# A nanobody against a helical face of an ATP cone protein

A tryptophan on a helix marks this site on the target, an ATP cone domain-containing protein from Fluviicoccus. The same helix presents methionines, a histidine and a tyrosine. All structures and binding outcomes here were computed, and none came from an assay.

Target sequence: MTTPAIRLGPSTLRKRNGDTAAFDLNKIERAITAAGEGIDEFGPAMAWMLAHAVEVYLADLKELDTAQVQDMVEQQLMEAGYFRTARAFILQRERRRVERLTAGL

Starting nanobody: QVQLQESGGGLVQAGGSLRLSCAKSGRNVDLLVMGWFRQAPGKEREFVAAINWKTGSTNYADSVKGRFTILRDKGMNTAYLQMNSLEPEDTAVYYCAAIYWSDSPGKIRFFWGQGTQVTVSS

Numbering runs sequentially along each chain, not by an antibody scheme. In the starting binder, CDR1 residues Leu32 and Val33 lay along the target helix between Met49 and Tyr57. In CDR2, Ala50 and Asn59 met target Trp48, while Asn52 hydrogen-bonded to target His52 and Glu55. CDR3 bridged this helix and a second helical stretch bearing target Gln76 and Glu79. Each candidate was built from, and compared with, the best design so far, called the template.

## 1. D30R/F110Q

D30R/F110Q left predicted affinity about unchanged. In CDR1, Asp30 had lacked a lasting contact, whereas Arg30 hydrogen-bonded to the target backbone at Val56 and Tyr57, leaned on Tyr57 and formed a salt bridge with Asp60. In CDR3, Gln110 kept target Ala80 but lost the phenylalanine's contacts with Met46 and Glu79. Gain and loss may have cancelled, and the template stayed.

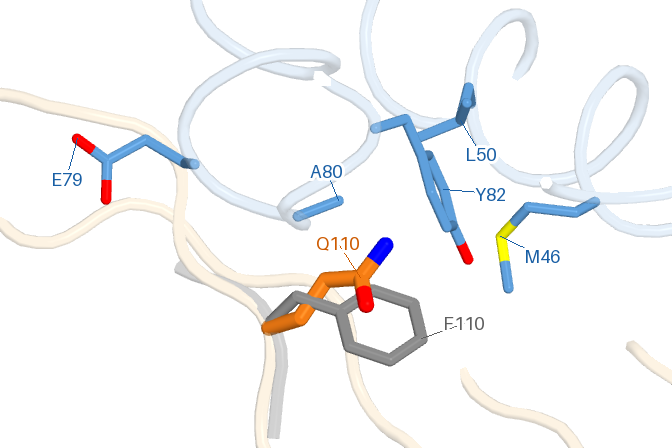
F110Q near target Met46, Glu79 and Ala80, with the old side chain gray, the new one orange and target residues blue. Here and below, any dashes link polar atoms that lie close in one sampled model; the discussion ignores those that don't recur across predictions.

## 2. L32E/S57T/N59S/R109L

L32E/S57T/N59S/R109L was a far poorer predicted binder and was dropped. It could not be placed reliably, so its new contacts were unknown. Plausible costs were putting a charge where binder Leu32 had covered target Ala53, Val56 and Tyr57, and removing binder Arg109's salt bridge to target Glu79.

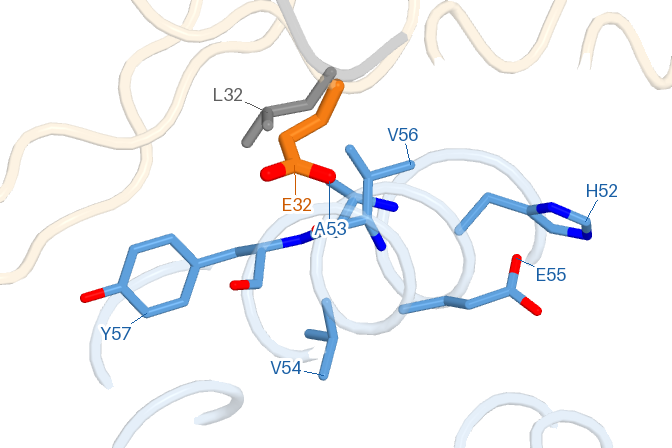
L32E, laid onto the template's pose, beside target Ala53, Val56 and Tyr57.

## 3. D30R/K54R

With D30R/K54R, predicted affinity increased. Binder Arg30 again engaged target Val56, Tyr57 and Asp60. In CDR2, Lys54 had only rested on target Val56; Arg54 kept that contact and added Ala59, a salt bridge to Glu55 and a hydrogen bond to the Leu8 backbone. Arginine's broad, charged tip can serve several acceptors at once, which probably suited this acidic patch. Both substitutions entered the template.

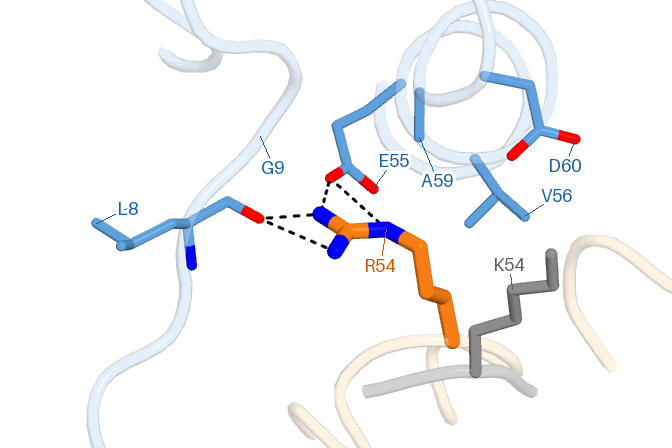
K54R among target Leu8, Glu55, Val56 and Ala59.

## 4. I51W/I108L

I51W/I108L underperformed in silico and was not kept. Binder position 51 still only grazed target Trp48, and Leu108 met target Met72 and Gln76 as isoleucine had. Elsewhere, binder Trp112 gained target Met46, but Leu32 lost target Tyr57 and Asn52 lost its hydrogen bond to target Glu55. A bulky tryptophan beside Asn52 may have distorted CDR2.

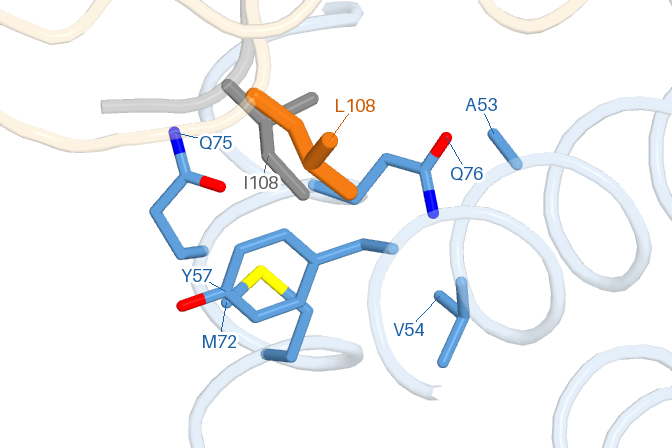
I108L near target Tyr57, Met72, Gln75 and Gln76.

## 5. T55V/I99L/K107I/I108R

T55V/I99L/K107I/I108R was predicted to weaken binding, so the template stood. Binder Val55 reached target Leu8, Leu99 kept the isoleucine's partners, and position 107 remained marginal. The clearest loss was at binder position 108, where arginine gave up target Met72 and Gln76, suggesting that this spot preferred a nonpolar side chain.

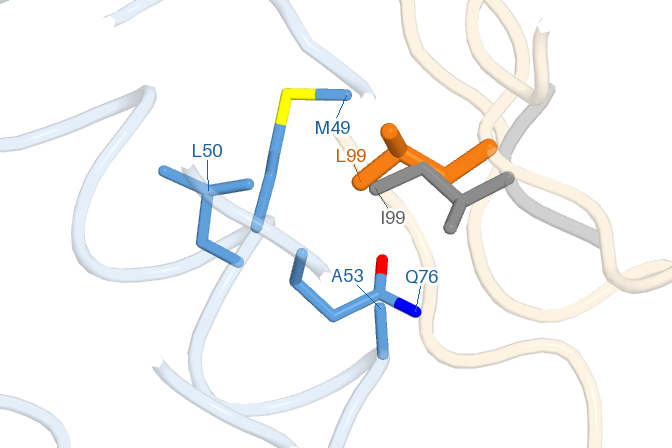
I99L against target Met49, Leu50 and Ala53.

## 6. T55K/G106R

T55K/G106R performed about as well as the template in silico and was not adopted. Binder Lys55 lay against target Glu55, which threonine had only brushed, but formed no salt bridge. Binder Arg106 merely skimmed target Tyr57 and Gln75. Extra positive charge without a firm pairing apparently added little.

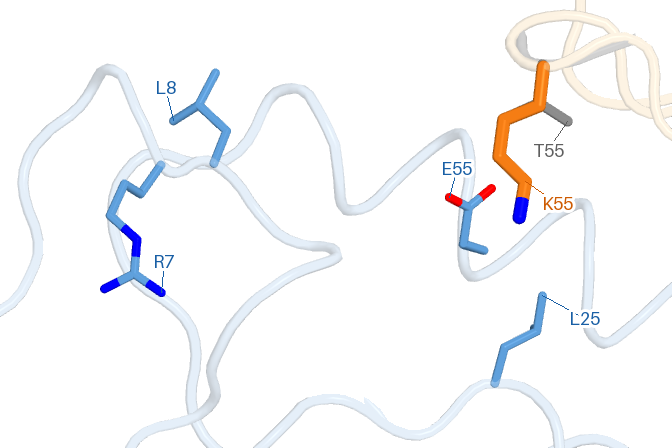
T55K beside target Arg7, Leu8 and Glu55.

## 7. L32I/T55L/G56E/G106E

Predicted affinity decreased sharply with L32I/T55L/G56E/G106E, which was discarded. Binder Ile32 kept target Val56 but exchanged Ala53 and Tyr57 for His52, perhaps because isoleucine branches closer to the backbone than leucine. The other new side chains made little or no contact. Replacing two glycines with glutamates may also have strained the loops or repelled nearby target acids.

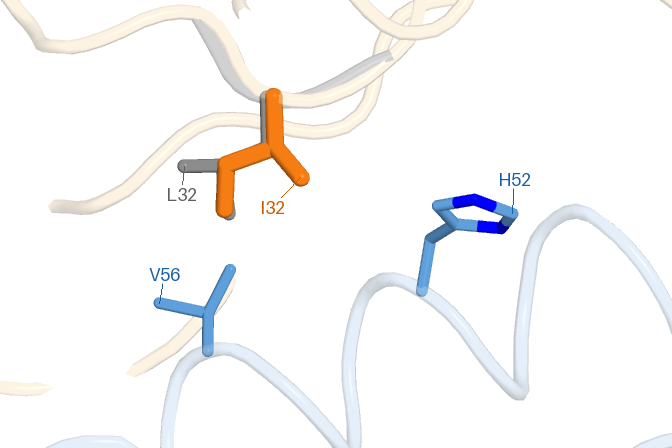
L32I near target His52 and Val56, with the old binder laid onto the new pose.

## 8. R54D/G106H/R109W/F110V

R54D/G106H/R109W/F110V was predicted to destabilize the complex greatly and was set aside. Binder Asp54 retained only target Val56 and brought a negative charge near Glu55, the arginine's former partner. In CDR3, His106 and Trp109 found no stable contact, the salt bridge to target Glu79 from position 109 vanished, and Val110 lost target Met46. The broken charge pairs probably contributed.

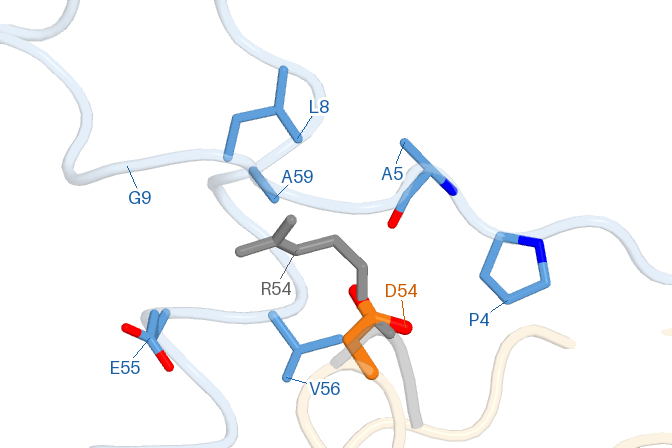
R54D among target Leu8, Glu55, Val56 and Ala59.

## 9. R30H/L32I/G56A/N59Y

R30H/L32I/G56A/N59Y underperformed badly in silico and was not retained. Binder His30 lost all the arginine's contacts, Ile32 left target Val56 and Tyr57, and Ala56 made no lasting contact. Binder Tyr59 spread across target Pro44, Ala45 and Trp48. The pose shifted, with binder Val33 trading target His52 and Ala53 for Trp48, so the tyrosine's wider contact apparently could not repay the disruption of CDR1.

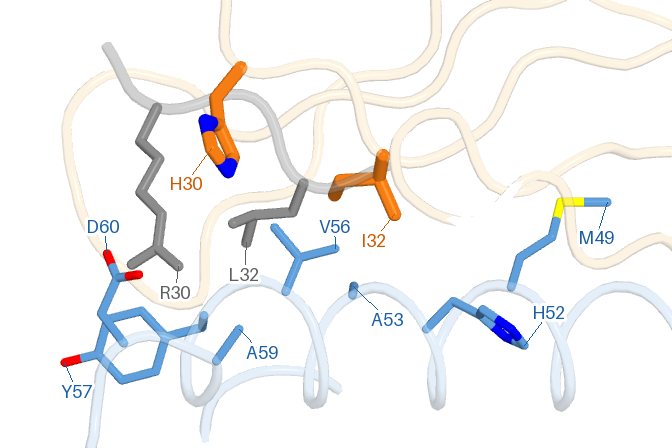
L32I and R30H near target His52, Ala53, Val56, Tyr57 and Asp60.

## 10. V29T/W101F/S102D/F110Q

V29T/W101F/S102D/F110Q was a better predicted binder and became the template. Binder positions 29 and 102 had no steady partner before or after. The smaller ring of Phe101 still met target Tyr57, while Gln110 kept target Ala80 and released Met46. Binder Trp112 took up that methionine, and Lys107 settled against target Gln75. Smaller side chains may have let CDR3 seat better, though no single substitution could be credited.

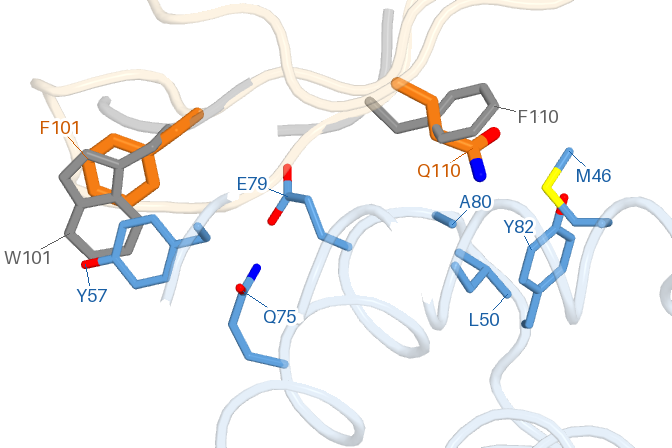
F110Q and W101F with target Met46, Tyr57, Gln75 and Ala80.

## 11. I99L/F101M

I99L/F101M was predicted to weaken binding greatly and was dropped. Binder Leu99 still met target Met49, Leu50 and Ala53, and Met101 still met target Tyr57. Despite some gains nearby, binder Arg30 lost its hold on that tyrosine, and Ile108 lost its backbone hydrogen bond to target Gln75. An aromatic ring at binder position 101 may have helped organize these neighbors.

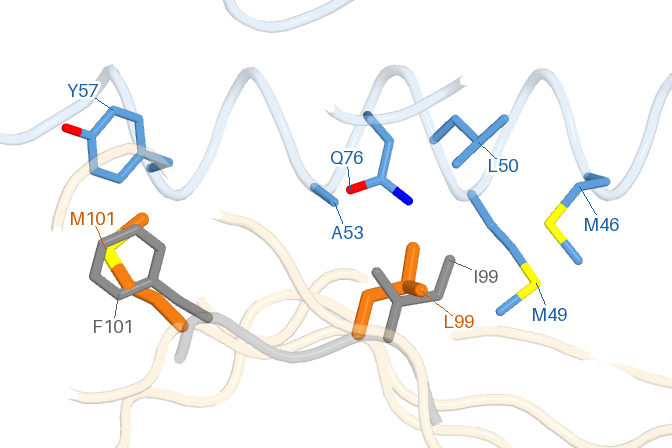
I99L and F101M beside target Met49, Leu50, Ala53 and Tyr57.

## 12. G35A/I51S

Predicted affinity held roughly steady with G35A/I51S, and the template was unchanged. The added methyl of binder Ala35 firmed up a faint contact with target Met49, while framework Phe37 lost target Met46, possibly an even trade. Binder Ser51, like isoleucine, scarcely reached target Trp48.

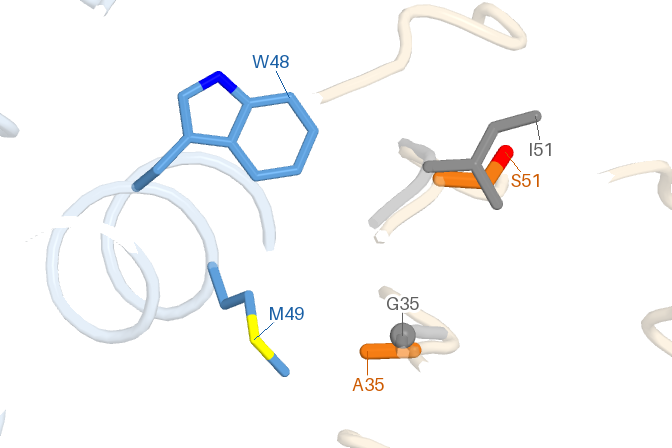
G35A and I51S near target Trp48 and Met49.

## 13. L31M/L32W/I51V/K107T

L31M/L32W/I51V/K107T made a much poorer predicted binder and was discarded. Binder Trp32 covered the same target residues as leucine, and positions 31 and 51 stayed peripheral. However, Thr107 lost the lysine's salt bridge to target Glu79 and most of its contact with Gln75. Binder Ile108 lost its backbone bond to that glutamine, and Arg30 let go of target Tyr57, perhaps crowded by the new tryptophan.

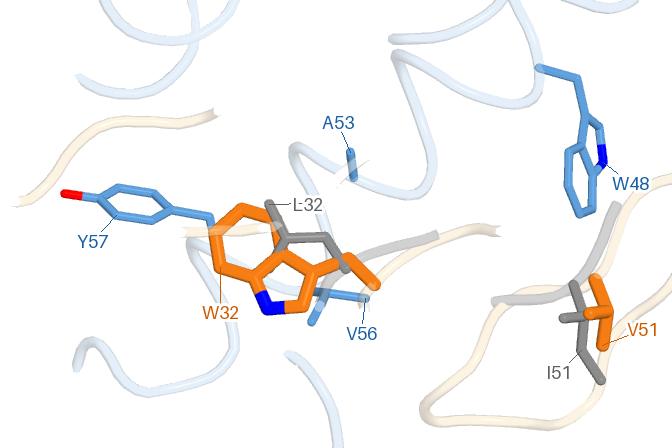
L32W and I51V with target Trp48, Ala53, Val56 and Tyr57.

## 14. S57I/R109K

S57I/R109K was predicted to leave the complex about as stable as before and was not adopted. Binder position 57 remained at the fringe of target Trp48 and His52. Binder Lys109 lay against target Glu79 without the arginine's salt bridge, suggesting that this bridge was dispensable, perhaps because binder Lys107 also paired with that glutamate.

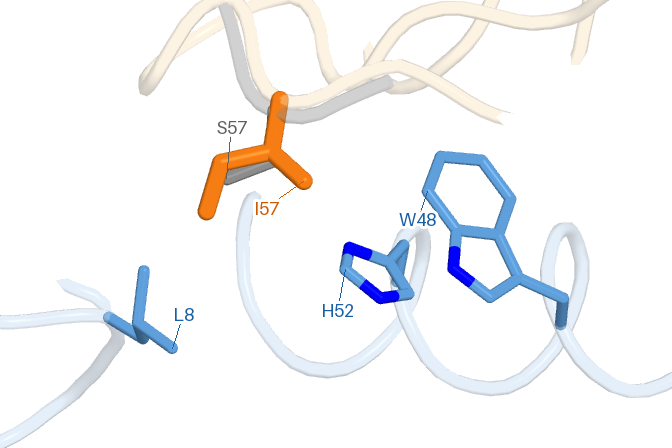
S57I near target Leu8, Trp48 and His52.

## 15. I99M/F101M

With I99M/F101M, predicted affinity decreased steeply, and the template stood. Both methionines kept their predecessors' partners, so direct contacts did not explain the drop. Binder Arg30 slid from target Tyr57 toward Val56, Lys107 left target Gln75, and Ile108 moved its backbone bond from target Gln75 to Gln76. The parallel with candidate 11 cast suspicion on F101M, but both candidates also replaced binder Ile99.

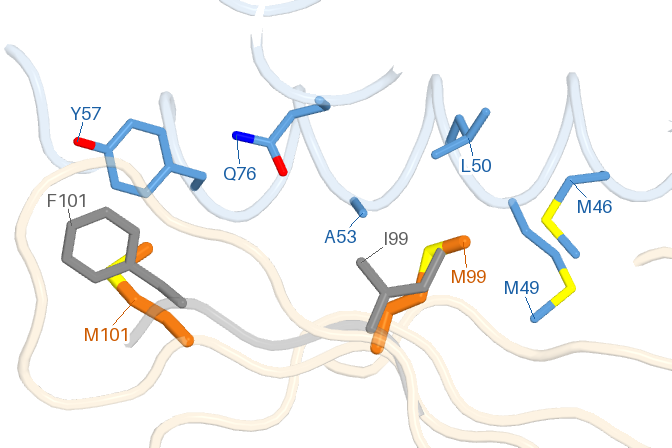
I99M and F101M against target Met49, Leu50, Ala53 and Tyr57.

## 16. L32W/N52H/R54Q/S57R

L32W/N52H/R54Q/S57R greatly underperformed in silico and was not kept. No trustworthy pose emerged, leaving only the old contacts as evidence. Binder Asn52 and Arg54 had both engaged target Glu55, so replacing them together, while enlarging binder Leu32, plausibly loosened the fit along that helix.

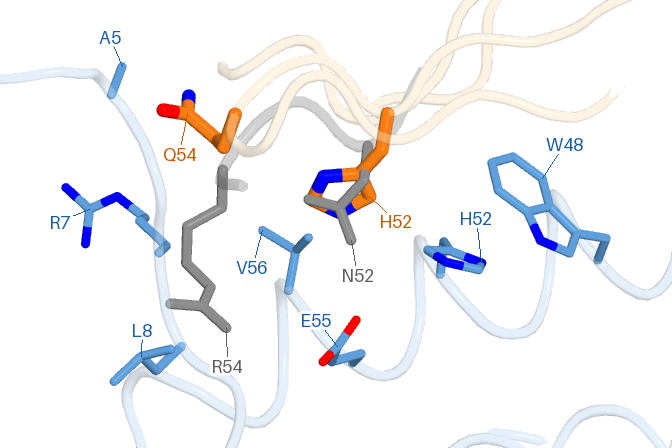
R54Q and N52H with target Leu8, His52, Glu55 and Val56.

## The resulting design

Candidate 10 was the best overall, carrying V29T/D30R/K54R/W101F/S102D/F110Q. It was a far better predicted binder than the starting nanobody, and its interface was modelled with confidence.

Final sequence: QVQLQESGGGLVQAGGSLRLSCAKSGRNTRLLVMGWFRQAPGKEREFVAAINWRTGSTNYADSVKGRFTILRDKGMNTAYLQMNSLEPEDTAVYYCAAIYFDDSPGKIRQFWGQGTQVTVSS

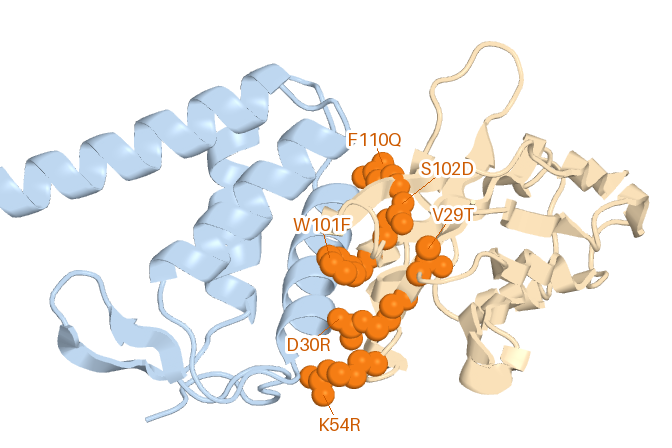
The whole final complex, with the target pale blue, the binder pale orange and side chains that differ from the start as orange spheres.

## What this target wants from a binder

The predictions favored a closely fitted nonpolar center: binder Leu32 on target Ala53, Val56 and Tyr57; Ile99 on target Met49, Leu50 and Ala53; an aromatic ring at 101 on target Tyr57; and Ile108 on target Met72 and Gln76. Binder Val33, Phe37, Phe47 and Ala50 completed this surface but were never varied.

Around that center, they favored hydrogen-bond donors and paired positive charges: binder Arg30 at the target Tyr57 backbone, Asn52 and Arg54 at target Glu55, and Lys107, supported by a basic residue at 109, at target Glu79. Glutamine sufficed at binder position 110, with Trp112 covering target Met46.

They argued against an acid at binder position 54 and against replacing Leu32, Ile99 or Ile108, even with an isomer, although those changes always came with others. Similar chemistry and the same contact partners did not guarantee the same predicted affinity.